# Side-chain replacements in an antibody Fv against a DUF3168 protein

The target is a DUF3168 domain-containing protein from Hyphomicrobiales.

Target sequence: MPSIETQIWLALKGRVQALVLSPTLPIAWPNETYIPSPTQNYLRVTHVPNVNRRLFIGSTEPHQRIGLLQVDVFAKKNQDASVAAEIAGQVAAWFPTDLRLTYGTVAVRITKAPDVAQAIADDTHWLVPTSVEYECFA

Starting Fv: VH: EVQLVESGGGLVQPGGSLRLSCAASGFEVRYYYMHWVRQAPGKGLEWVAAINAYNGNMYYADSVKGRFTISADTSKNTAYLQMNSLRAEDTAVYYCSRLTPNSSENVWGQGTLVTVSS VL: DIQMTQSPSSLSASVGDRVTITCRASQDIYDYLAWYQQKPGKAPKLLIYSADKLKSGVPSRFSGSRSGTDFTLTISSLQPEDFATYYCQQLYWLPWTFGQGTKVEIK

Predicted starting complex, target first:
């Protein structure tokens, strides 16, 4: 059985892998090589564990483990602004508040509606950051 | 364990209607796209419809648009396919499935037979 | 809609043979292709996802590959349990269309 930290990542990864879009977008996974095409939209996934909060006095009690799953939408340039916004909106809807994701001994819960940030231009794409906050008691 | 069980198939006359059910266990349909795929006797697989039960997004194959309606009842953890104006070419085993494009986490039911004949 | 042209529609082979089945997509689908095995009276069973990734528990004699819009399923040494019908499915654009199938029969 993997560590708690790995189980949290695998639960989140599994949800991203299940994402349905039409067309299907490629996913740039953490620590895996991905070479973007300037003519193709894609997603970049980053896992940002944040804090573990002690909720109980007992030394063997579970902590509240909080973090972010970052799903950045990279939309190719020279499209109507609604294209990137729509992709980001569908990503956000894929992670609704109170969604529970299980792997092994952990259950990860999405704690609020994901944040869709203002688009940022880079050299070849428009980037729309989409941040998914989660918690796990373990 | 993750499981899908179809029901509601049977014999129906052309122009008739049937409603298929797909009961899910081991996961909540409200968080996934549920699909219907059919296979006519001796023929290949044909994708029919999909629904995201959380937001209600629905997709249909052209061969069934306007005649079939996909739906889901999240309180019963069940997807449905309402089939109206049935034709002989709709005769098939109908599978419900949970399909994903980027993983090996596909789930299929065992299918339910719909026969459309006079 | 994306058309998937699968060939051959059937083939005869002996145990131990190397078997190759191909699918061609009518437009670029990148690596969003799955291969299924189906035996009579059963639901399809996933073998390969993302064009070349083997599902856990599937024997290593199965492999998939992609060259542009051409996709290949290879069985390196055919076994008695491999006599079945094989389907490809594109998962790039809805509707997620299938190839027409390839029946692999005992020679």
């Amino acid at each position: 059985m993997p560590s708690i930290e790995t189980q949290i990542w695998l639960a989140l990864k599994g949800r991203v892998q299940a994402l349905v879009l039409s067309p299907t977008l490629p996913i740039a996974w953490p620590n895996e090589t991905y070479i973007p095409s300037p003519t193709q939209n894609y997603l970049r996934v980053t896992h940002v564990p944040n804090v573990n909060r002690r909720l109980f006095i007992g030394s063997t009690e579970p902590h509240q483990r909080i973090g972010l799953l970052q799903v950045d939408v990279f939309a190719k340039k020279n499209q109507d602004a609604s294209v990137a916004a729509e992709i980001a909106g569908q990503v956000a809807a894929w992670f609704p508040t109170d969604l529970r994701l299980t792997y092994g001994t952990v259950a990860v819960r999405i704690t609020k509606a994901p944040d869709v940030a203002q688009a940022i231009a880079d050299d070849t794409h428009w980037l729309v950051p989409t941040s998914v906050e989660y918690e796990c008691f373990a | 364990e993750v499981q899908l069980v179809e029901s509601g198939g049977g014999l129906v006359q052309p122009g008739g209607s049937l409603r298929l059910s797909c009961a899910a266990s081991g996961f909540e349909v409200r968080y996934y796209y549920m699909h219907w795929v059919r296979q006519a006797p001796g023929k290949g697989l044909e994708w029919v419809a999909a629904i995201n039960a959380y937001n209600g997004n629905m997709y249909y194959a052209d061969s069934v648009k306007g005649r079939f309606t996909i739906s889901a009842d999240t309180s019963k953890n069940t997807a449905y396919l309402q089939m109206n104006s049935l034709r002989a070419e709709d005769t098939a085993v109908y599978y419900c499935s949970r399909l994903t494009p980027n993983s090996s986490e596909n789930v299929w039911g065992q299918g339910t037979l719909v026969t459309v004949s006079s | 809609d994306i058309q998937m042209t699968q060939s051959p529609s059937s083939l005869s082979a002996s145990v131990g043979d190397r078997v190759t089945i191909t699918c061609r997509a009518s437009q670029d689908i990148y690596d969003y292709l799955a291969w299924y095995q189906q035996k009579p009276g059963k639901a399809p069973k996933l073998l390969i996802y993302s064009a070349d990734k083997l599902k856990s528990g599937v024997p290593s004699r199965f492999s998939g590959s992609r060259s542009g819009t051409d996709f290949t399923l290879t069985i390196s040494s055919l076994q008695p349990e491999d006599f079945a019908t094989y389907y490809c499915q594109q998962l790039y654009w809805l509707p997620w269309t299938f190839g027409q199938g390839t029946k692999v029969e005992i020679k």

All structures and binding outcomes described here are computed predictions, not measurements.

## 1. H:N52→G

Replacing H:N52 in CDR-H2 with glycine is predicted to be beneficial. (H: and L: mark the Fv's heavy and light chains, target residues have no prefix, and each chain is numbered sequentially.) The asparagine only grazes target W94, and glycine makes no lasting contact, so the contacts alone do not explain the gain. Removing the side chain may give its neighbours room or relax the backbone. This variant becomes the parent sequence.

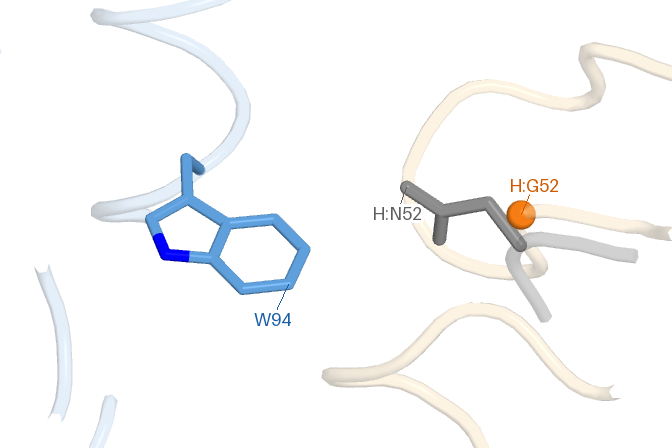
H:N52→G beside target W94, with the old side chain in gray, the new residue in orange and target residues in blue. Here and below, any dashes link polar atoms that lie close in one sampled model; the text counts only contacts that most of the models share.

## 2. H:L99→Q

With H:L99→Q, at the base of CDR-H3, the Fv ranks far worse than the parent sequence. The leucine merely brushes target V20, yet with glutamine the model cannot place the Fv reliably on the target. Perhaps leucine supports the loop through hydrophobic packing that a polar amide cannot supply. Leucine stays.

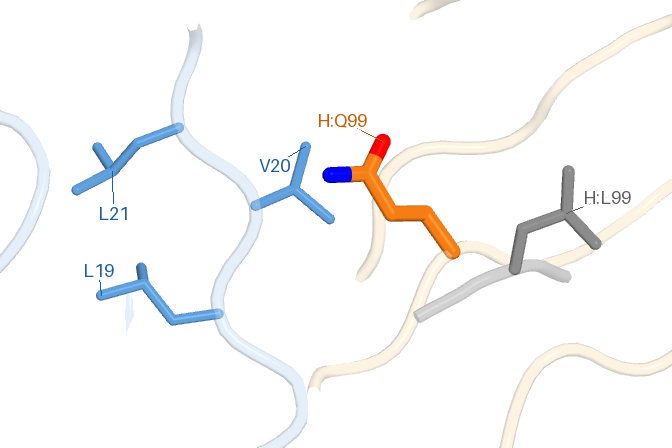
H:L99→Q, with the variant superimposed on the parent's pose, near target L19, V20 and L21.

## 3. L:W93→N

The CDR-L3 replacement L:W93→N is predicted to be neutral. Tryptophan lies against target S22 and P23, whereas asparagine keeps the P23 contact and hydrogen bonds to S22. The polar interaction plausibly makes up for the lost ring surface. With nothing gained, the parent sequence keeps tryptophan.

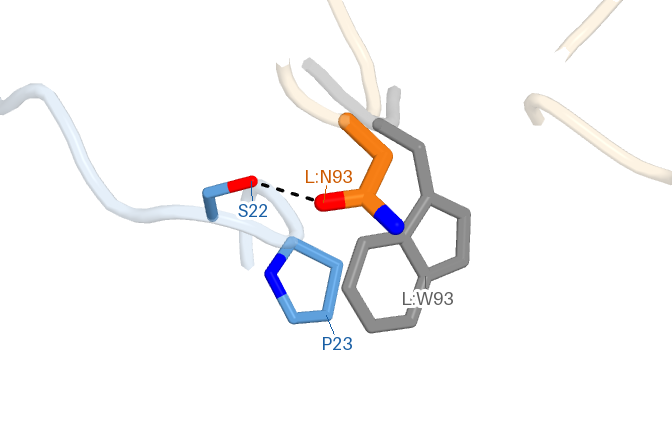
L:W93→N next to target S22 and P23.

## 4. L:L94→Y

One position along, the L:L94→Y variant is predicted to bind much more weakly. Leucine rests against target S22 and hydrogen bonds to it through its own backbone. Tyrosine preserves both interactions and also reaches target V20, so no lost contact accounts for the drop. The larger ring may fit poorly, and it is not kept.

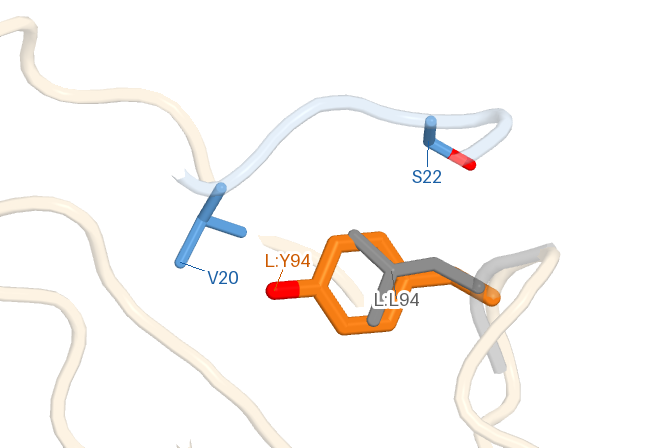
L:L94→Y with target V20 and S22.

## 5. H:Y33→F

In CDR-H1, H:Y33→F leaves the ranking about where it was. Either ring sits against target V20, which suggests that the hydroxyl adds little to this nonpolar contact. The parent sequence is unchanged.

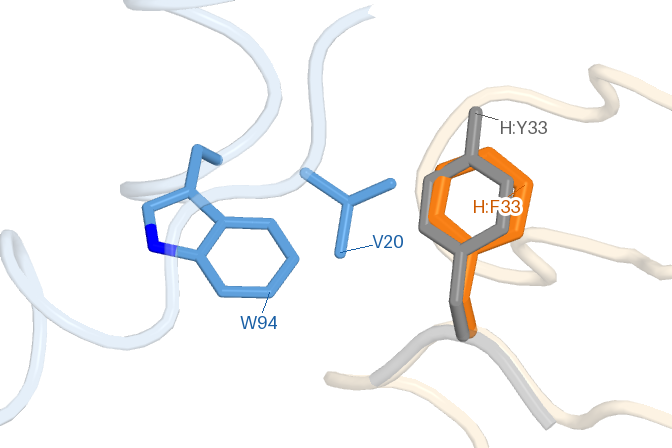
H:Y33→F near target V20 and W94.

## 6. L:L94→K

Back in CDR-L3, L:L94→K is predicted to be strongly deleterious. Leucine engages target S22, but the lysine variant yields no dependable binding geometry from which to read contacts. A charge could be costly so close to target V20 and L21. Taken with the tyrosine result, this suggests a preference for a moderately sized nonpolar side chain, and leucine remains.

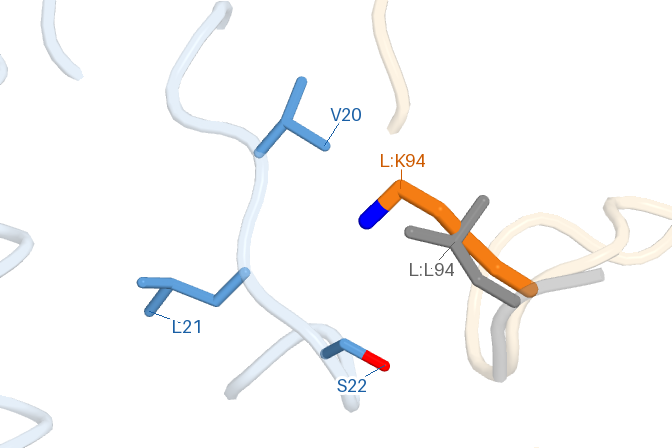
L:L94→K alongside target V20, L21 and S22.

## 7. H:N102→Y

The variant carrying H:N102→Y in CDR-H3 is predicted to bind more tightly. Asparagine contacts only target Q17. Tyrosine retains that contact, extends across L19, T24 and I27, and hydrogen bonds to the backbone of target L25. The likely advantage is a ring that covers a partly hydrophobic patch while offering a polar group to the main chain.

The surroundings adjust too. H:Y32 now meets target A18, H:S103 lies against Q17, and H:T100 trades its A18 contact for a hydrogen bond to the Q17 backbone. L:Y32 loses its own hydrogen bond to the target L25 backbone. This variant, which also carries H:G52, becomes the parent sequence.

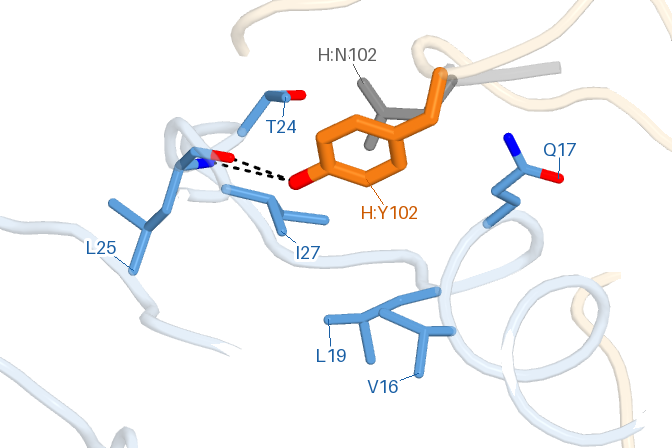
H:N102→Y among target V16, Q17, L19, T24, L25 and I27.

## 8. L:Y32→F

Removing a hydroxyl in CDR-L1 with L:Y32→F gives a variant that ranks far worse. Tyrosine contacts target T24, while phenylalanine touches T24, L25 and P26. These contacts do not explain the penalty, particularly as the hydrogen bond from L:Y32 to L25 is already absent in the parent sequence. The hydroxyl may matter for solvation or for positioning the ring. Tyrosine is retained.

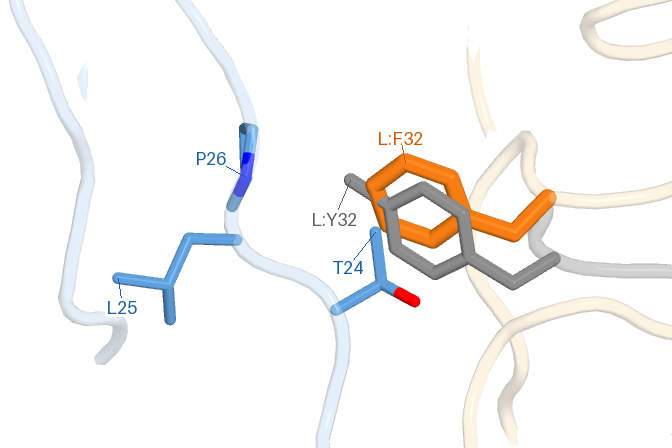
L:Y32→F beside target T24, L25 and P26.

## 9. L:Y30→N

Also in CDR-L1, L:Y30→N makes no appreciable difference to predicted binding. Tyrosine leans on target Q40, and the shorter asparagine only skims P26 and Q40. That packing therefore seems to contribute little. The replacement is not carried forward.

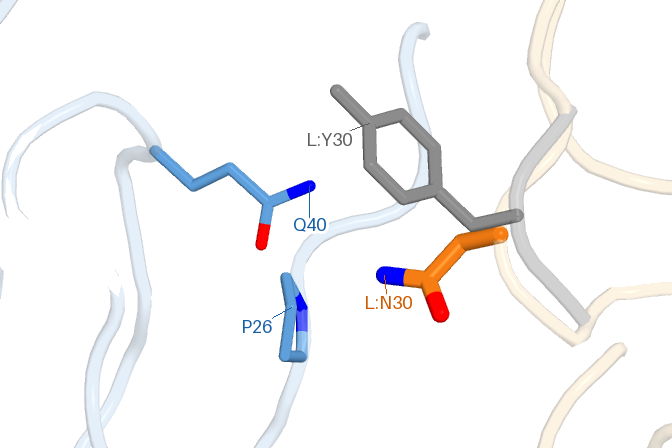
L:Y30→N near target P26 and Q40.

## 10. H:E105→D

Shortening an acidic side chain in CDR-H3 with H:E105→D is predicted to be neutral. Neither residue makes a persistent contact with the target, and the charge is conserved. H:Y102 picks up packing against target L25, to no evident advantage. Glutamate stays.

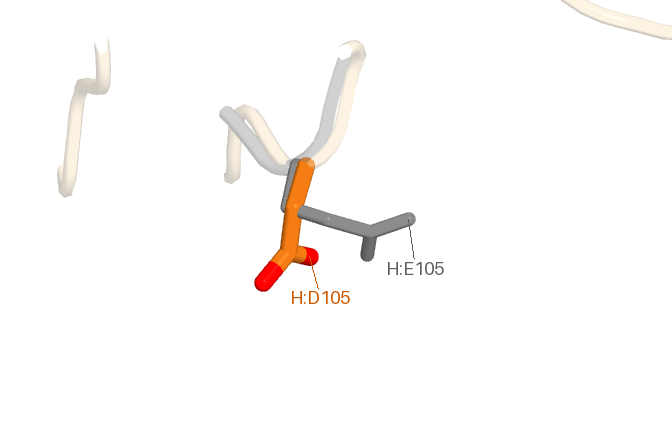
H:E105→D, with no target residue close enough to be drawn.

## 11. L:W93→N

Made again, now in the parent sequence containing H:Y102, L:W93→N ranks about level with that parent. As before, asparagine exchanges the ring's packing against target S22 for a hydrogen bond and still contacts P23. The trade appears even in both backgrounds, and tryptophan is kept.

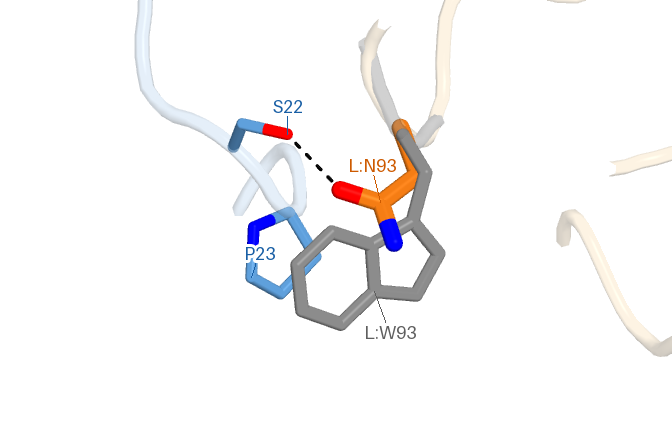
L:W93→N with target S22 and P23.

## 12. H:Y102→L

The CDR-H3 replacement H:Y102→L is predicted to be deleterious. Leucine still contacts target Q17, T24 and I27 and adds a main-chain hydrogen bond with the Q17 backbone, but it gives up L19 and the bond to the L25 backbone. Nearby, H:T100 and H:P101 settle against target A18 in place of H:Y32, while H:T100 loses its bond to Q17 and H:P101 leaves T24.

Since both asparagine and leucine rank below tyrosine, the site probably rewards its combination of reach, ring surface and hydroxyl. Tyrosine stays.

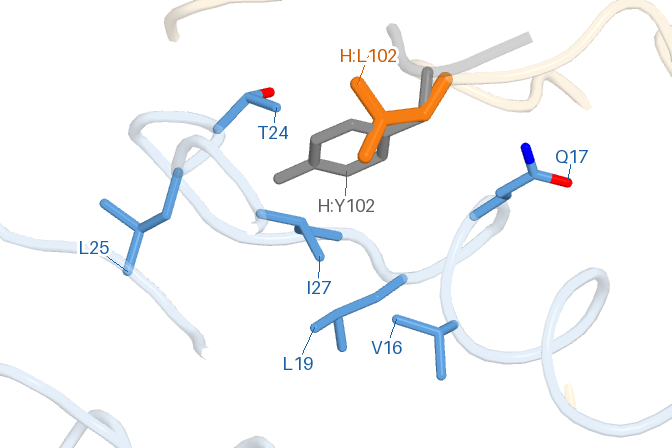
H:Y102→L among target V16, Q17, L19, T24, L25 and I27.

## 13. H:Y33→I

Predicted binding is essentially unchanged by H:Y33→I in CDR-H1. Isoleucine meets target V20, as tyrosine and phenylalanine do, so this contact seems to need no aromatic ring. The parent sequence keeps tyrosine.

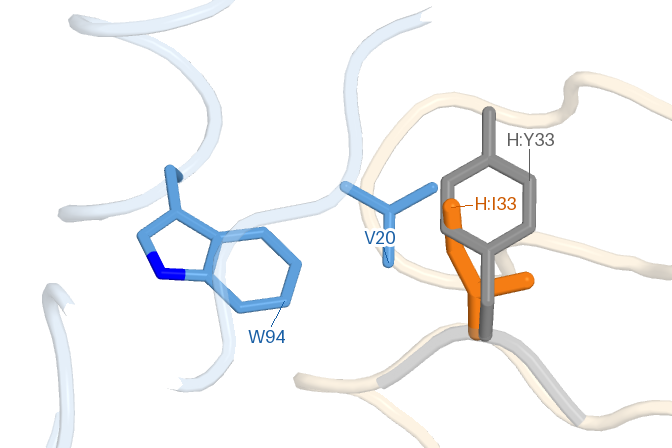
H:Y33→I near target V20 and W94.

## 14. L:Y92→W

Enlarging a CDR-L3 ring with L:Y92→W is predicted to weaken binding greatly. Both residues lie against target P23 and T24 and make the same backbone hydrogen bonds to T24, so the contacts offer no explanation. The bulkier indole might strain the neighbouring loops. The variant is set aside.

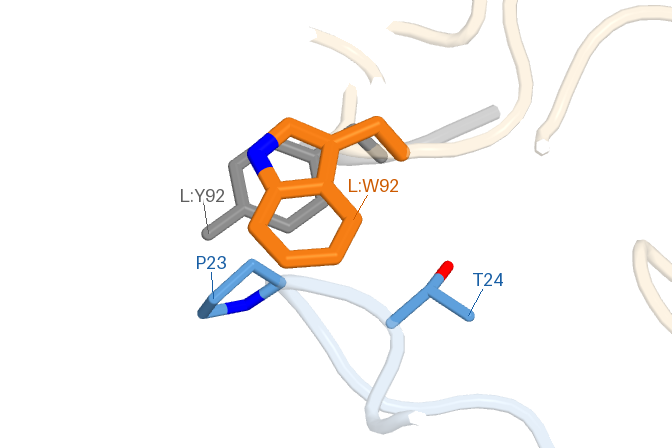
L:Y92→W beside target P23 and T24.

## 15. L:Y32→Q

With L:Y32→Q in CDR-L1, the Fv ranks worse. Glutamine keeps tyrosine's contact with target T24, and H:Y33 gains one with W94, so the cause is not apparent from the contacts. Glutamine offers polarity without a ring and phenylalanine a ring without polarity, which suggests that this position benefits from both. The parent sequence stands.

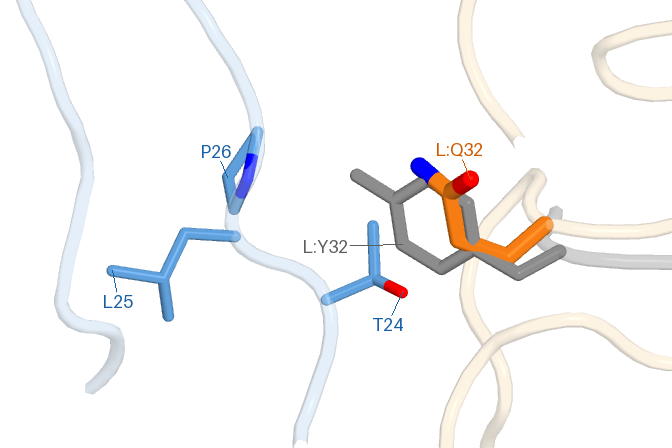
L:Y32→Q next to target T24, L25 and P26.

## The final design and what the target favors

The best design is variant 7, which combines H:N52→G and H:N102→Y. It ranks far better than the starting Fv, and its interface is predicted with confidence.

Final Fv: VH: EVQLVESGGGLVQPGGSLRLSCAASGFEVRYYYMHWVRQAPGKGLEWVAAIGAYNGNMYYADSVKGRFTISADTSKNTAYLQMNSLRAEDTAVYYCSRLTPYSSENVWGQGTLVTVSS VL: DIQMTQSPSSLSASVGDRVTITCRASQDIYDYLAWYQQKPGKAPKLLIYSADKLKSGVPSRFSGSRSGTDFTLTISSLQPEDFATYYCQQLYWLPWTFGQGTKVEIK

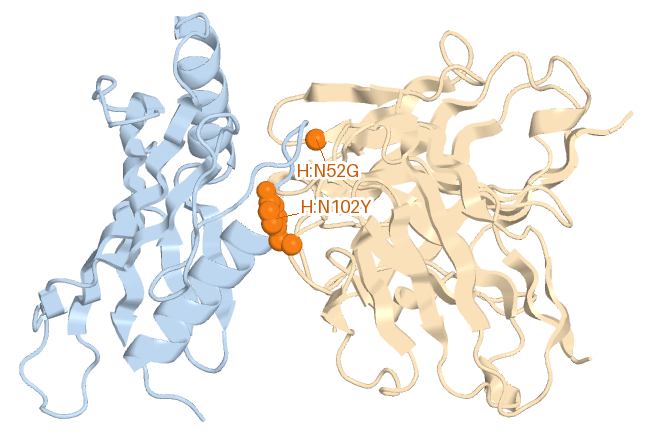
The final complex, with the target in pale blue, the Fv in pale orange and the replacements H:N52→G and H:N102→Y as orange spheres.

The predictions favor a binder that holds the target loop from L19 to I27 together with the end of the preceding helix. CDR-L3 does much of this through its main chain, with L:L91 and L:Y92 hydrogen bonding to target T24 and L:L94 to S22. L:W96 covers target V20, while H:Y31 bonds through its backbone to R15 and contacts target P96 and L99, although neither Fv position is varied here.

Among the side chains compared, the predictions favor tyrosine at H:102, where it spans target Q17, L19, T24 and I27 and bonds to the L25 backbone, and glycine over asparagine at H:52. They also favor keeping tyrosine at L:32 and L:92 and leucine at L:94 and H:99. There is latitude at H:33, where phenylalanine or isoleucine serves against target V20, at L:30 and L:93, which accept asparagine, and at H:105, which takes either acid.

The changes predicted to be costly are a polar amide at H:99, a large ring or positive charge at L:94, a bulkier ring at L:92, and giving up tyrosine's pairing of ring and hydroxyl at L:32 or H:102. Touching more of the target is not enough, since tyrosine at L:94 and phenylalanine at L:32 both do so and are predicted to bind much more weakly.